The target is a Fido domain-containing protein from unclassified Candidatus Naiadarchaeales: MKFGLKKGDVLEINRALGGNLRSESSLDFAFTAAAEKSDRRKLALLWRAILIDHPFDDANKRTVAAITRLYAQAKGLKIEPNRLAKEILNVSKNNIHDLKTVERRIKYATTGN

The starting binder is a nanobody: QVQLQESGGGLVQPGGSLRLSCAASGRTGDIIFMSWFRQAPGKEREFVAVALKIYEMTFYADSVQGRFTVSRDDAKNTVYLQMNSLKPEDTAVYYCAIRVRLGGSSSTTYWGQGTQVTVSS

Backbone model:
């Protein structure tokens, strides 16, 4: 199954979790940069845009967790819950900008069946 | 244009269970999500649980994970919150919220009036 989130979907997921959009610029850049990239690269761009630039006033980490669950479901992968929580925190606290590194952390938190 | 009616609140002992319901009436249209929030006296309203239409996913606040279950009956435009293993800390007014797509890119959120849940021995 293809991972096909649009910007509007991300905004609605954040709103559902109790947040509101504060600034669009990081998300706009991420969706532009994600054009024609792999699904894991698209997700990595969203991790970076949300965990580091905080486009929302609340629920930035929970939004990333939610969209990662959607990615795993679309790809037939399993979530390792403790790994996911740890890696989201690591990317956020350490301002990890390198997309290859973010992709490896996503892979570590999502496993094949 | 959409009216929400919560029900199922009440007084229960610690360890007990309650099931909240929130029925939507009127022009509900395309529902994006149905969710529960709560507000204890002197505190801000906080997120409890949500049922998203996208991928039919559910999410919970950490404080209720494993004890509460959100579900929806789309034929009845109703969202439920099954609350098990209730604690005094769960005492609050519980609000349902339903976000609907109105058309084009326009969306809005409707809120119920709330139902009281009191967990006390």
């Amino acid at each position: 199954m293809k991972f096909g989130l649009k910007k509007g979907d991300v905004l609605e997921i954040n709103r559902a979790l109790g947040g509101n959009l504060r600034s669009e610029s990081s998300l706009d850049f991420a969706f532009t940069a994600a054009a024609e990239k792999s699904d894991r690269r698209k997700l990595a761009l969203l991790w970076r845009a949300i965990l580091i630039d905080h486009p929302f006033d609340d629920a930035n980490k929970r939004t990333v967790a939610a969209i990662t669950r959607l990615y795993a479901q679309a790809k037939g992968l399993k979530i390792e819950p403790n790994r996911l929580a740890k890696e989201i925190l690591n990317v956020s606290k350490n301002n990890i900008h390198d997309l290859k590194t973010v992709e490896r952390r996503i892979k570590y938190a999502t496993t094949g069946n | 244009q959409v009216q929400l009616q919560e029900s199922g609140g009440g007084l229960v002992q610690p360890g007990g269970s309650l099931r909240l319901s929130c029925a939507a009436s009127g022009r509900t249209g395309d529902i994006i999500f149905m969710s529960w929030f709560r507000q204890a006296p002197g505190k801000e309203r906080e997120f409890v649980a949500v049922a998203l239409k996208i991928y039919e996913m559910t999410f919970y606040a950490d404080s209720v994970q494993g004890r509460f279950t959100v579900s929806r009956d789309d034929a009845k435009n109703t969202v439920y919150l099954q609350m098990n293993s209730l604690k005094p800390e769960d005492t609050a007014v519980y609000y349902c919220a339903i976000r609907v797509r109105l058309g084009g890119s326009s969306s809005t959120t409707y809120w119920g009036q709330g139902t009281q849940v009191t967990v006390s021995s």

The site is mostly helical. One target stretch supplies D9, E12, I13, R15, A16 and L17, another supplies R62, A65, A66, R69, L70 and Q73, and loops add L5 and G18. Numbering is sequential along each chain, without an antibody scheme. Every structure and outcome here is computed, and no binding has been measured. Each step is compared with the running best, initially the starting nanobody.

Is binding preserved, improved or reduced following Y55N in the binder's CDR2? Prediction: reduced. Y55 rests against target L70, whereas the asparagine variant cannot be placed reliably on the target. A small polar amide may be a poor substitute for a ring beside that leucine. The starting design stays.

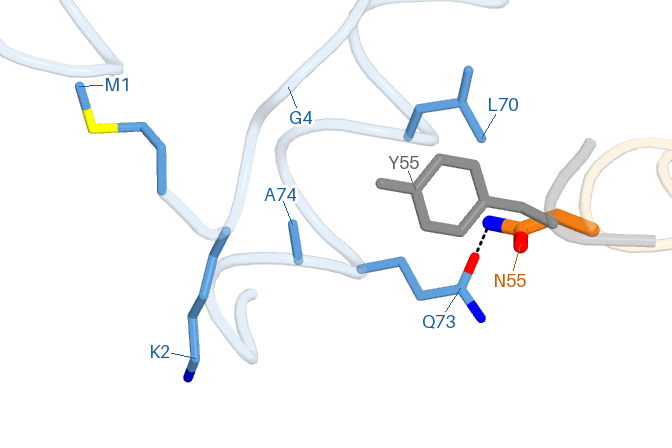
Y55N near target L70, Q73 and A74, with the old side chain gray, the new one orange and target residues blue. In every panel, a dashed line is a polar contact in that particular model; the text follows the consensus of the predictions, so the two can differ.

Would you estimate that T58Y, also in CDR2, improves, impairs or maintains binding? Prediction: likely maintains. The backbone of T58 hydrogen-bonds to target R69. Y58 makes no lasting contact, and binder I54 leaves target D9, yet these losses appear to cost little. T58 is retained.

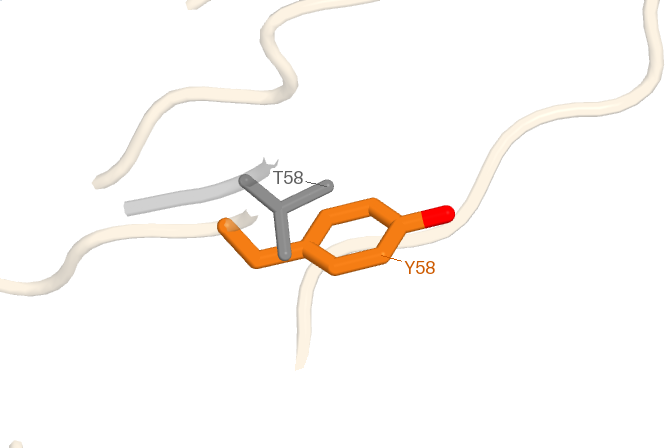
T58Y, with no target residue near enough to draw.

Does the CDR3 variant R99E hold the target more tightly? Prediction: seemingly not; its grip loosens. R99 lies against target E12 and R15, forming a salt bridge with the first despite sharing the charge of the second. With glutamate, no dependable complex emerges. Repulsion from E12 plausibly outweighs any attraction to R15, and R99 stays.

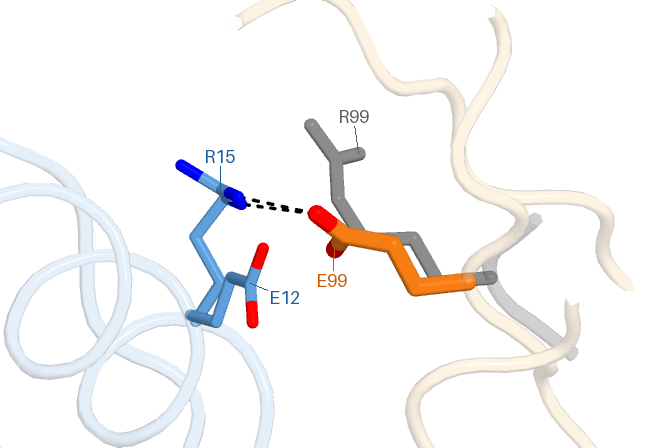
R99E beside target E12 and R15.

Do Y55F in CDR2 and S105G in CDR3 together preserve, improve or reduce binding? Prediction: greatly reduced. Y55 touches target L70, S105 has no regular partner, and the variant's placement is uncertain. Losing the tyrosine hydroxyl could matter, as could a more flexible CDR3, but this step cannot separate them. Neither replacement is kept.

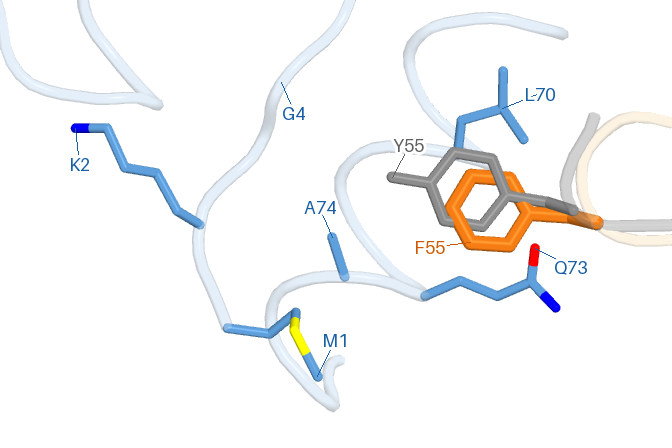
Y55F near target K2, G4, L70 and Q73.

Should we expect I54L in CDR2 to improve, impair or maintain binding? Prediction: likely improves. Both side chains lean on target D9, so the contacts do not explain the gain. Leucine branches farther from the backbone and may simply fit more comfortably. I54L enters the running best.

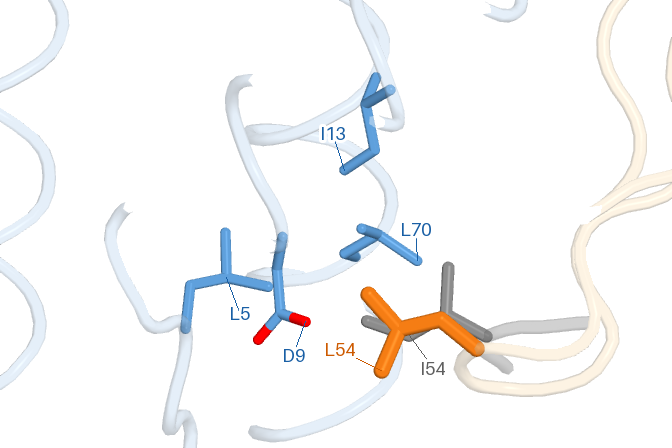
I54L among target L5, D9, I13 and L70.

Does the R99W variant take a firmer hold? Prediction: seemingly not; its grip loosens sharply. Arginine's contacts with target E12 and R15 give way to an uncertain binding arrangement. Tryptophan is bulky and cannot form the salt bridge, which probably suits this charged patch poorly. R99 remains.

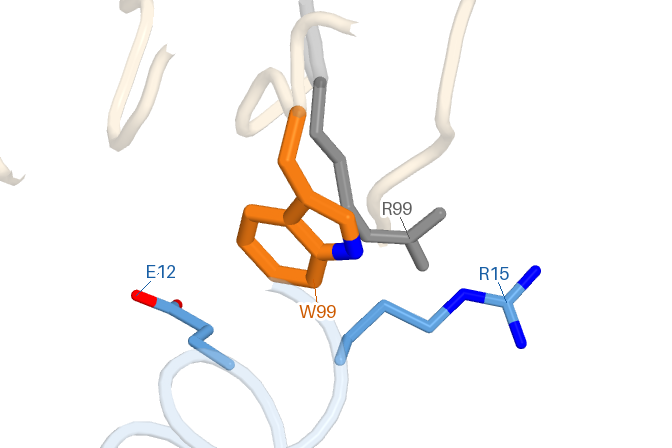
R99W next to target E12 and R15.

Is binding preserved, improved or reduced following L54F? Prediction: greatly reduced. L54 sits against target D9, but with phenylalanine the binder finds no convincing position. Since isoleucine and leucine both fit, the space may be too tight for a rigid ring. L54 stays.

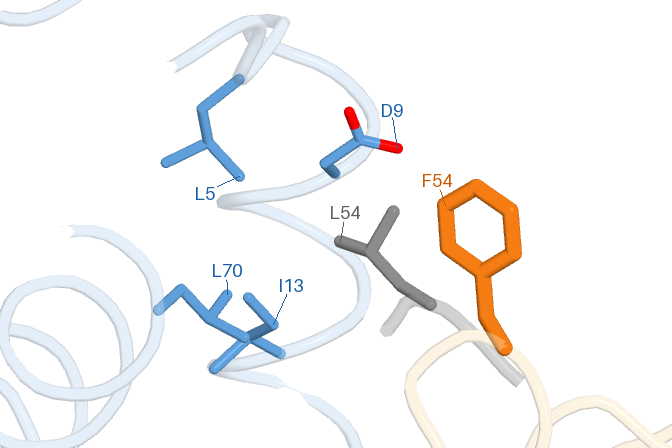
L54F among target L5, D9, I13 and L70.

Would you estimate that F33I in CDR1 improves, impairs or maintains binding? Prediction: likely impairs, by a wide margin. F33 covers target R15 and A16, while the isoleucine variant yields no trustworthy complex. Hydrophobicity alone seems insufficient, and a broad, flat face may be needed against this helix. F33I is dropped.

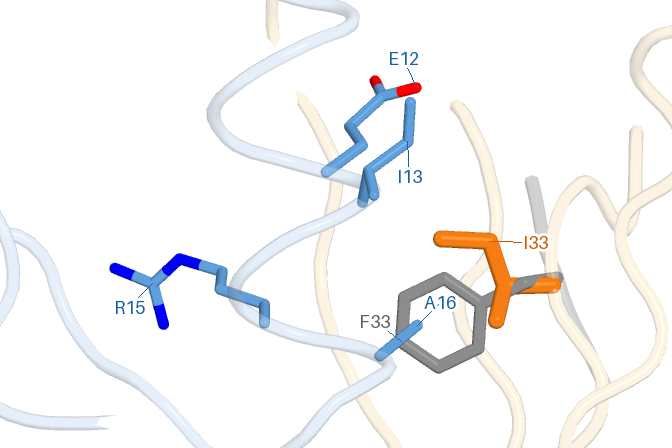
F33I facing target E12, I13, R15 and A16.

Does the F33W variant cling more tightly? Prediction: seemingly yes. Tryptophan keeps phenylalanine's contacts with target R15 and A16 and also reaches E12, with hydrogen bonding to its side chain and backbone. An aromatic face combined with an NH donor, which phenylalanine lacks, plausibly accounts for the gain. F33W is carried forward.

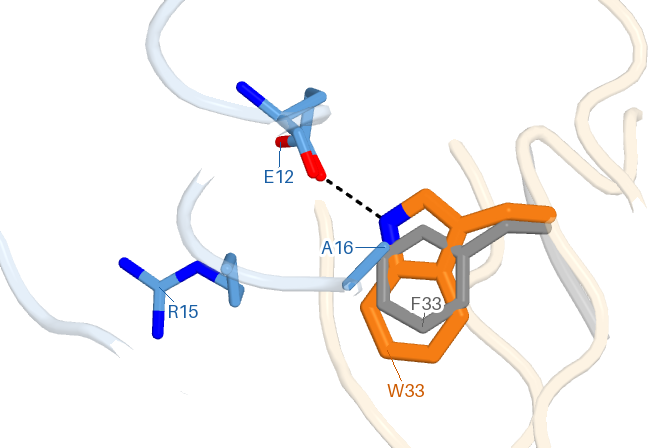
F33W facing target E12, R15 and A16.

With L54 and W33 in place, does Y55N preserve, improve or reduce binding? Prediction: greatly reduced. Y55 here touches target L70 and A74, and its backbone hydrogen-bonds to Q73. N55 still meets L70 and hydrogen-bonds to Q73, but loses A74, while binder M57 parts from Q73. Reduced packing may contribute, though these modest changes hardly explain so large a drop. Y55 is retained.

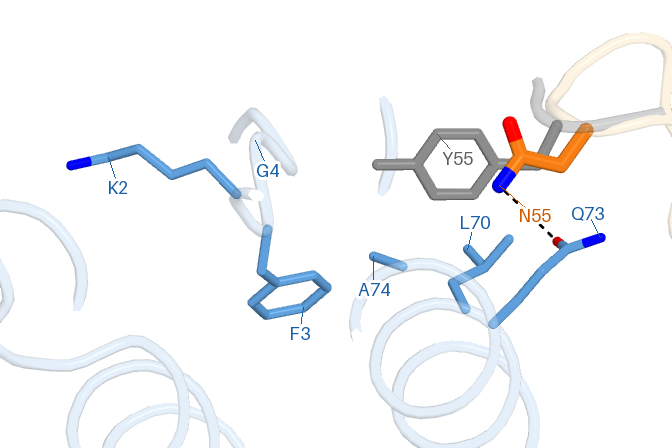
Y55N near target L70, Q73 and A74.

Should M57F in CDR2 improve, impair or maintain binding? Prediction: likely improves. M57 touches target R69, L70 and Q73, and phenylalanine exchanges Q73 for A66. Binder L52 also gains target I13 and binder F59 gains A65, although framework F47 loses A16. The ring seems to seat CDR2 better on this largely nonpolar surface. M57F joins the running best.

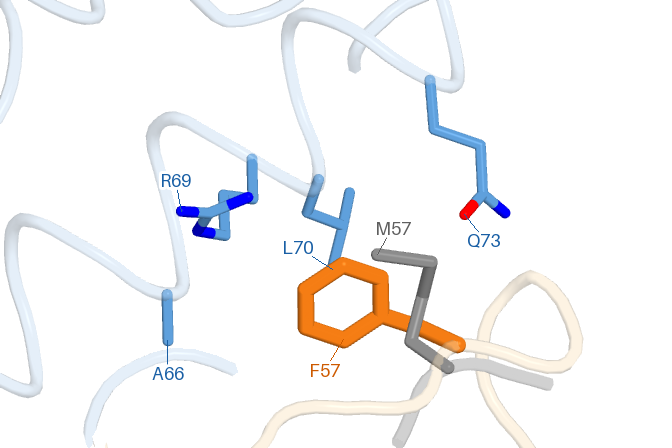
M57F against target A66, R69, L70 and Q73.

Does the CDR1 variant I32M hold on more tightly? Prediction: seemingly not; its grip stays similar. Methionine touches target E12 just as isoleucine does, while binder W33 loses its packing against that residue. Either nonpolar side chain appears adequate, and I32 stays.

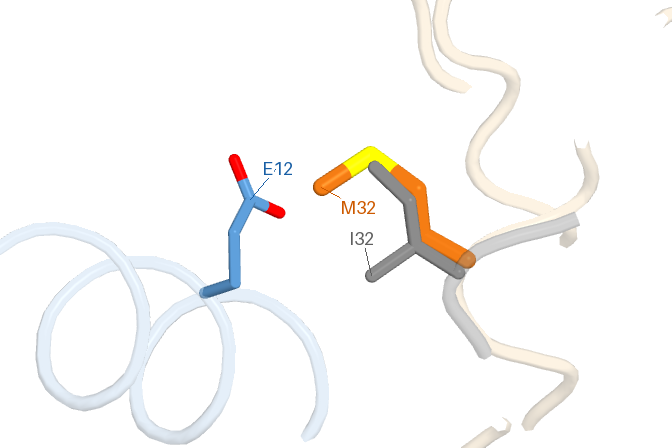
I32M beside target E12.

Is binding preserved, improved or reduced following F57Y and R99G together? Prediction: reduced. Y57 keeps target R69 and L70 but loses A66, and G99 gives up both E12 and R15, salt bridge included. Binder S107 and T109 form new hydrogen bonds to E12 and R15 respectively, apparently without compensating. Binder W33 also loses its bond to the E12 backbone, V50 its contact with A16, and Y55 its bond to Q73. Either replacement could be responsible, and neither is kept.

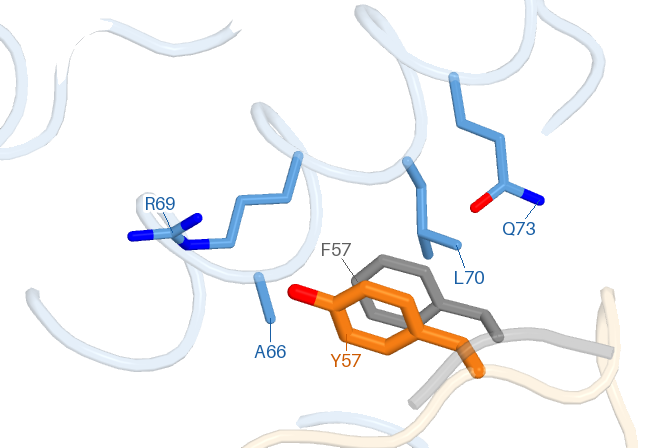
F57Y against target A66, R69, L70 and Q73.

Would you estimate that G103S in CDR3 improves, impairs or maintains binding? Prediction: likely maintains. Neither glycine nor serine engages the target consistently, so the added hydroxyl has no evident partner there. The running best is unchanged.

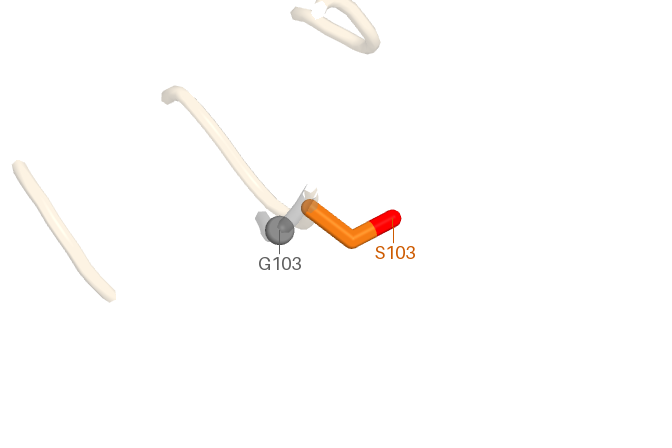
G103S, with no target residue within drawing range.

Does the R99K variant grip more tightly? Prediction: seemingly not; its grip loosens greatly. Lysine keeps the salt bridge to target E12 and remains near R15's positive charge, but no longer rests against R15. Binder I32 and W33 lose their packing with E12, and W33 its bond to that residue's backbone. Charge alone appears insufficient: arginine's flat guanidinium group may organize the whole cluster. R99 stays.

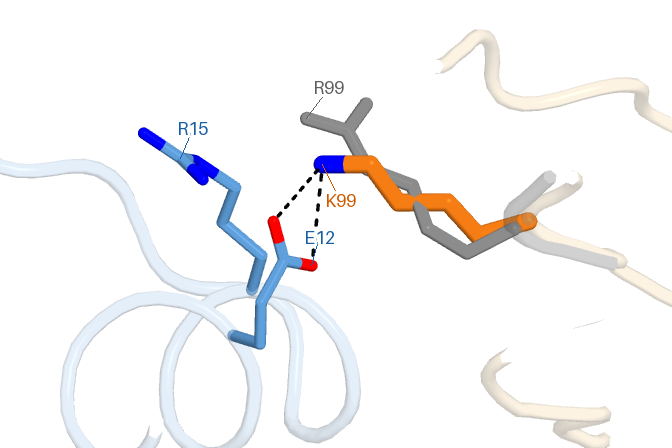
R99K beside target E12 and R15.

Does F57R preserve, improve or reduce binding? Prediction: reduced. Of phenylalanine's target partners A66, R69 and L70, arginine packs only with L70, and it brings a positive charge close to R69. Binder L52 loses target I13, while binder F59 trades L17 and A65 for L70. Repulsion and poorer packing are plausible causes, and F57 is retained.

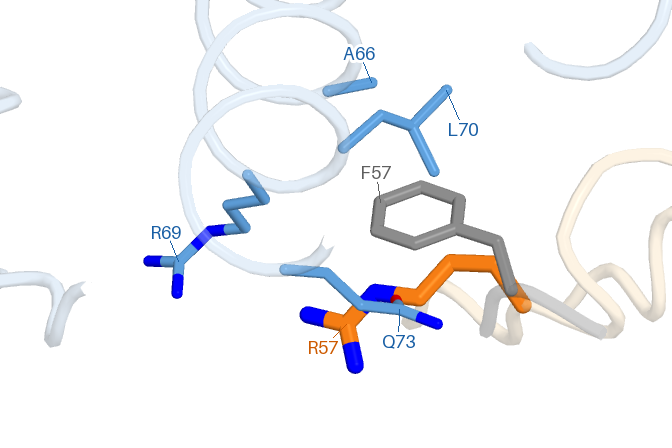
F57R against target A66, R69, L70 and Q73.

Should we expect L52F and Y55N together, both in CDR2, to improve, impair or maintain binding? Prediction: likely improves. F52 keeps leucine's contact with target I13 and extends to A16. N55 loses tyrosine's hydrogen bonds to the backbone of target K2 and G4, but retains the L70 contact and its own backbone bond to Q73. Fuller packing at 52 is a tempting explanation, since Y55N alone fares poorly earlier. However, those designs lack F57, and L52F is never tried alone, so the credit belongs to the pair. Both are carried forward.

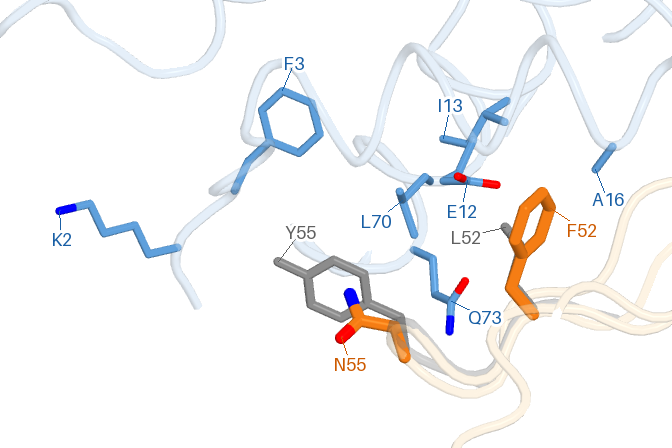
Y55N and L52F, with target K2, E12, I13, A16, L70 and Q73 nearby.

This design is the overall best. It carries F33W, L52F, I54L, Y55N and M57F, has a confidently modelled interface, and is predicted to bind far better than the start.

Final sequence: QVQLQESGGGLVQPGGSLRLSCAASGRTGDIIWMSWFRQAPGKEREFVAVAFKLNEFTFYADSVQGRFTVSRDDAKNTVYLQMNSLKPEDTAVYYCAIRVRLGGSSSTTYWGQGTQVTVSS

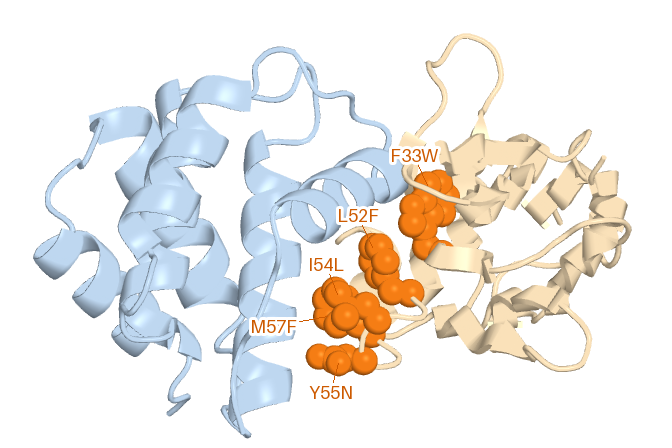
The whole final complex, with the target pale blue, the binder pale orange and side chains that differ from the start as orange spheres.

What does this target want from a binder? At its charged patch, E12 and R15, the predictions favor arginine at binder position 99 and tryptophan at 33, an aromatic that can also donate a hydrogen bond. A nonpolar side chain at 32, isoleucine or methionine, completes that cluster. For target A66, R69 and L70 they favor phenylalanine at 57, and beside target D9, leucine at 54. Phenylalanine at 52, over target I13 and A16, is favored together with asparagine at 55.

Binder F37, F47, V50 and F59 add nonpolar cover around target A16 and L17, with F59 reaching across to A65, A66 and R69, and binder S35 hydrogen-bonds to the A16 backbone. These positions are never varied, so their preferences remain open. The replacements tried at 58 and 103 make little difference.

The predictions argue against exchanging R99, even for lysine, and against isoleucine at 33, a phenylalanine ring at 54, a positive charge at 57 beside target R69, and asparagine at 55 without the other favored CDR2 replacements.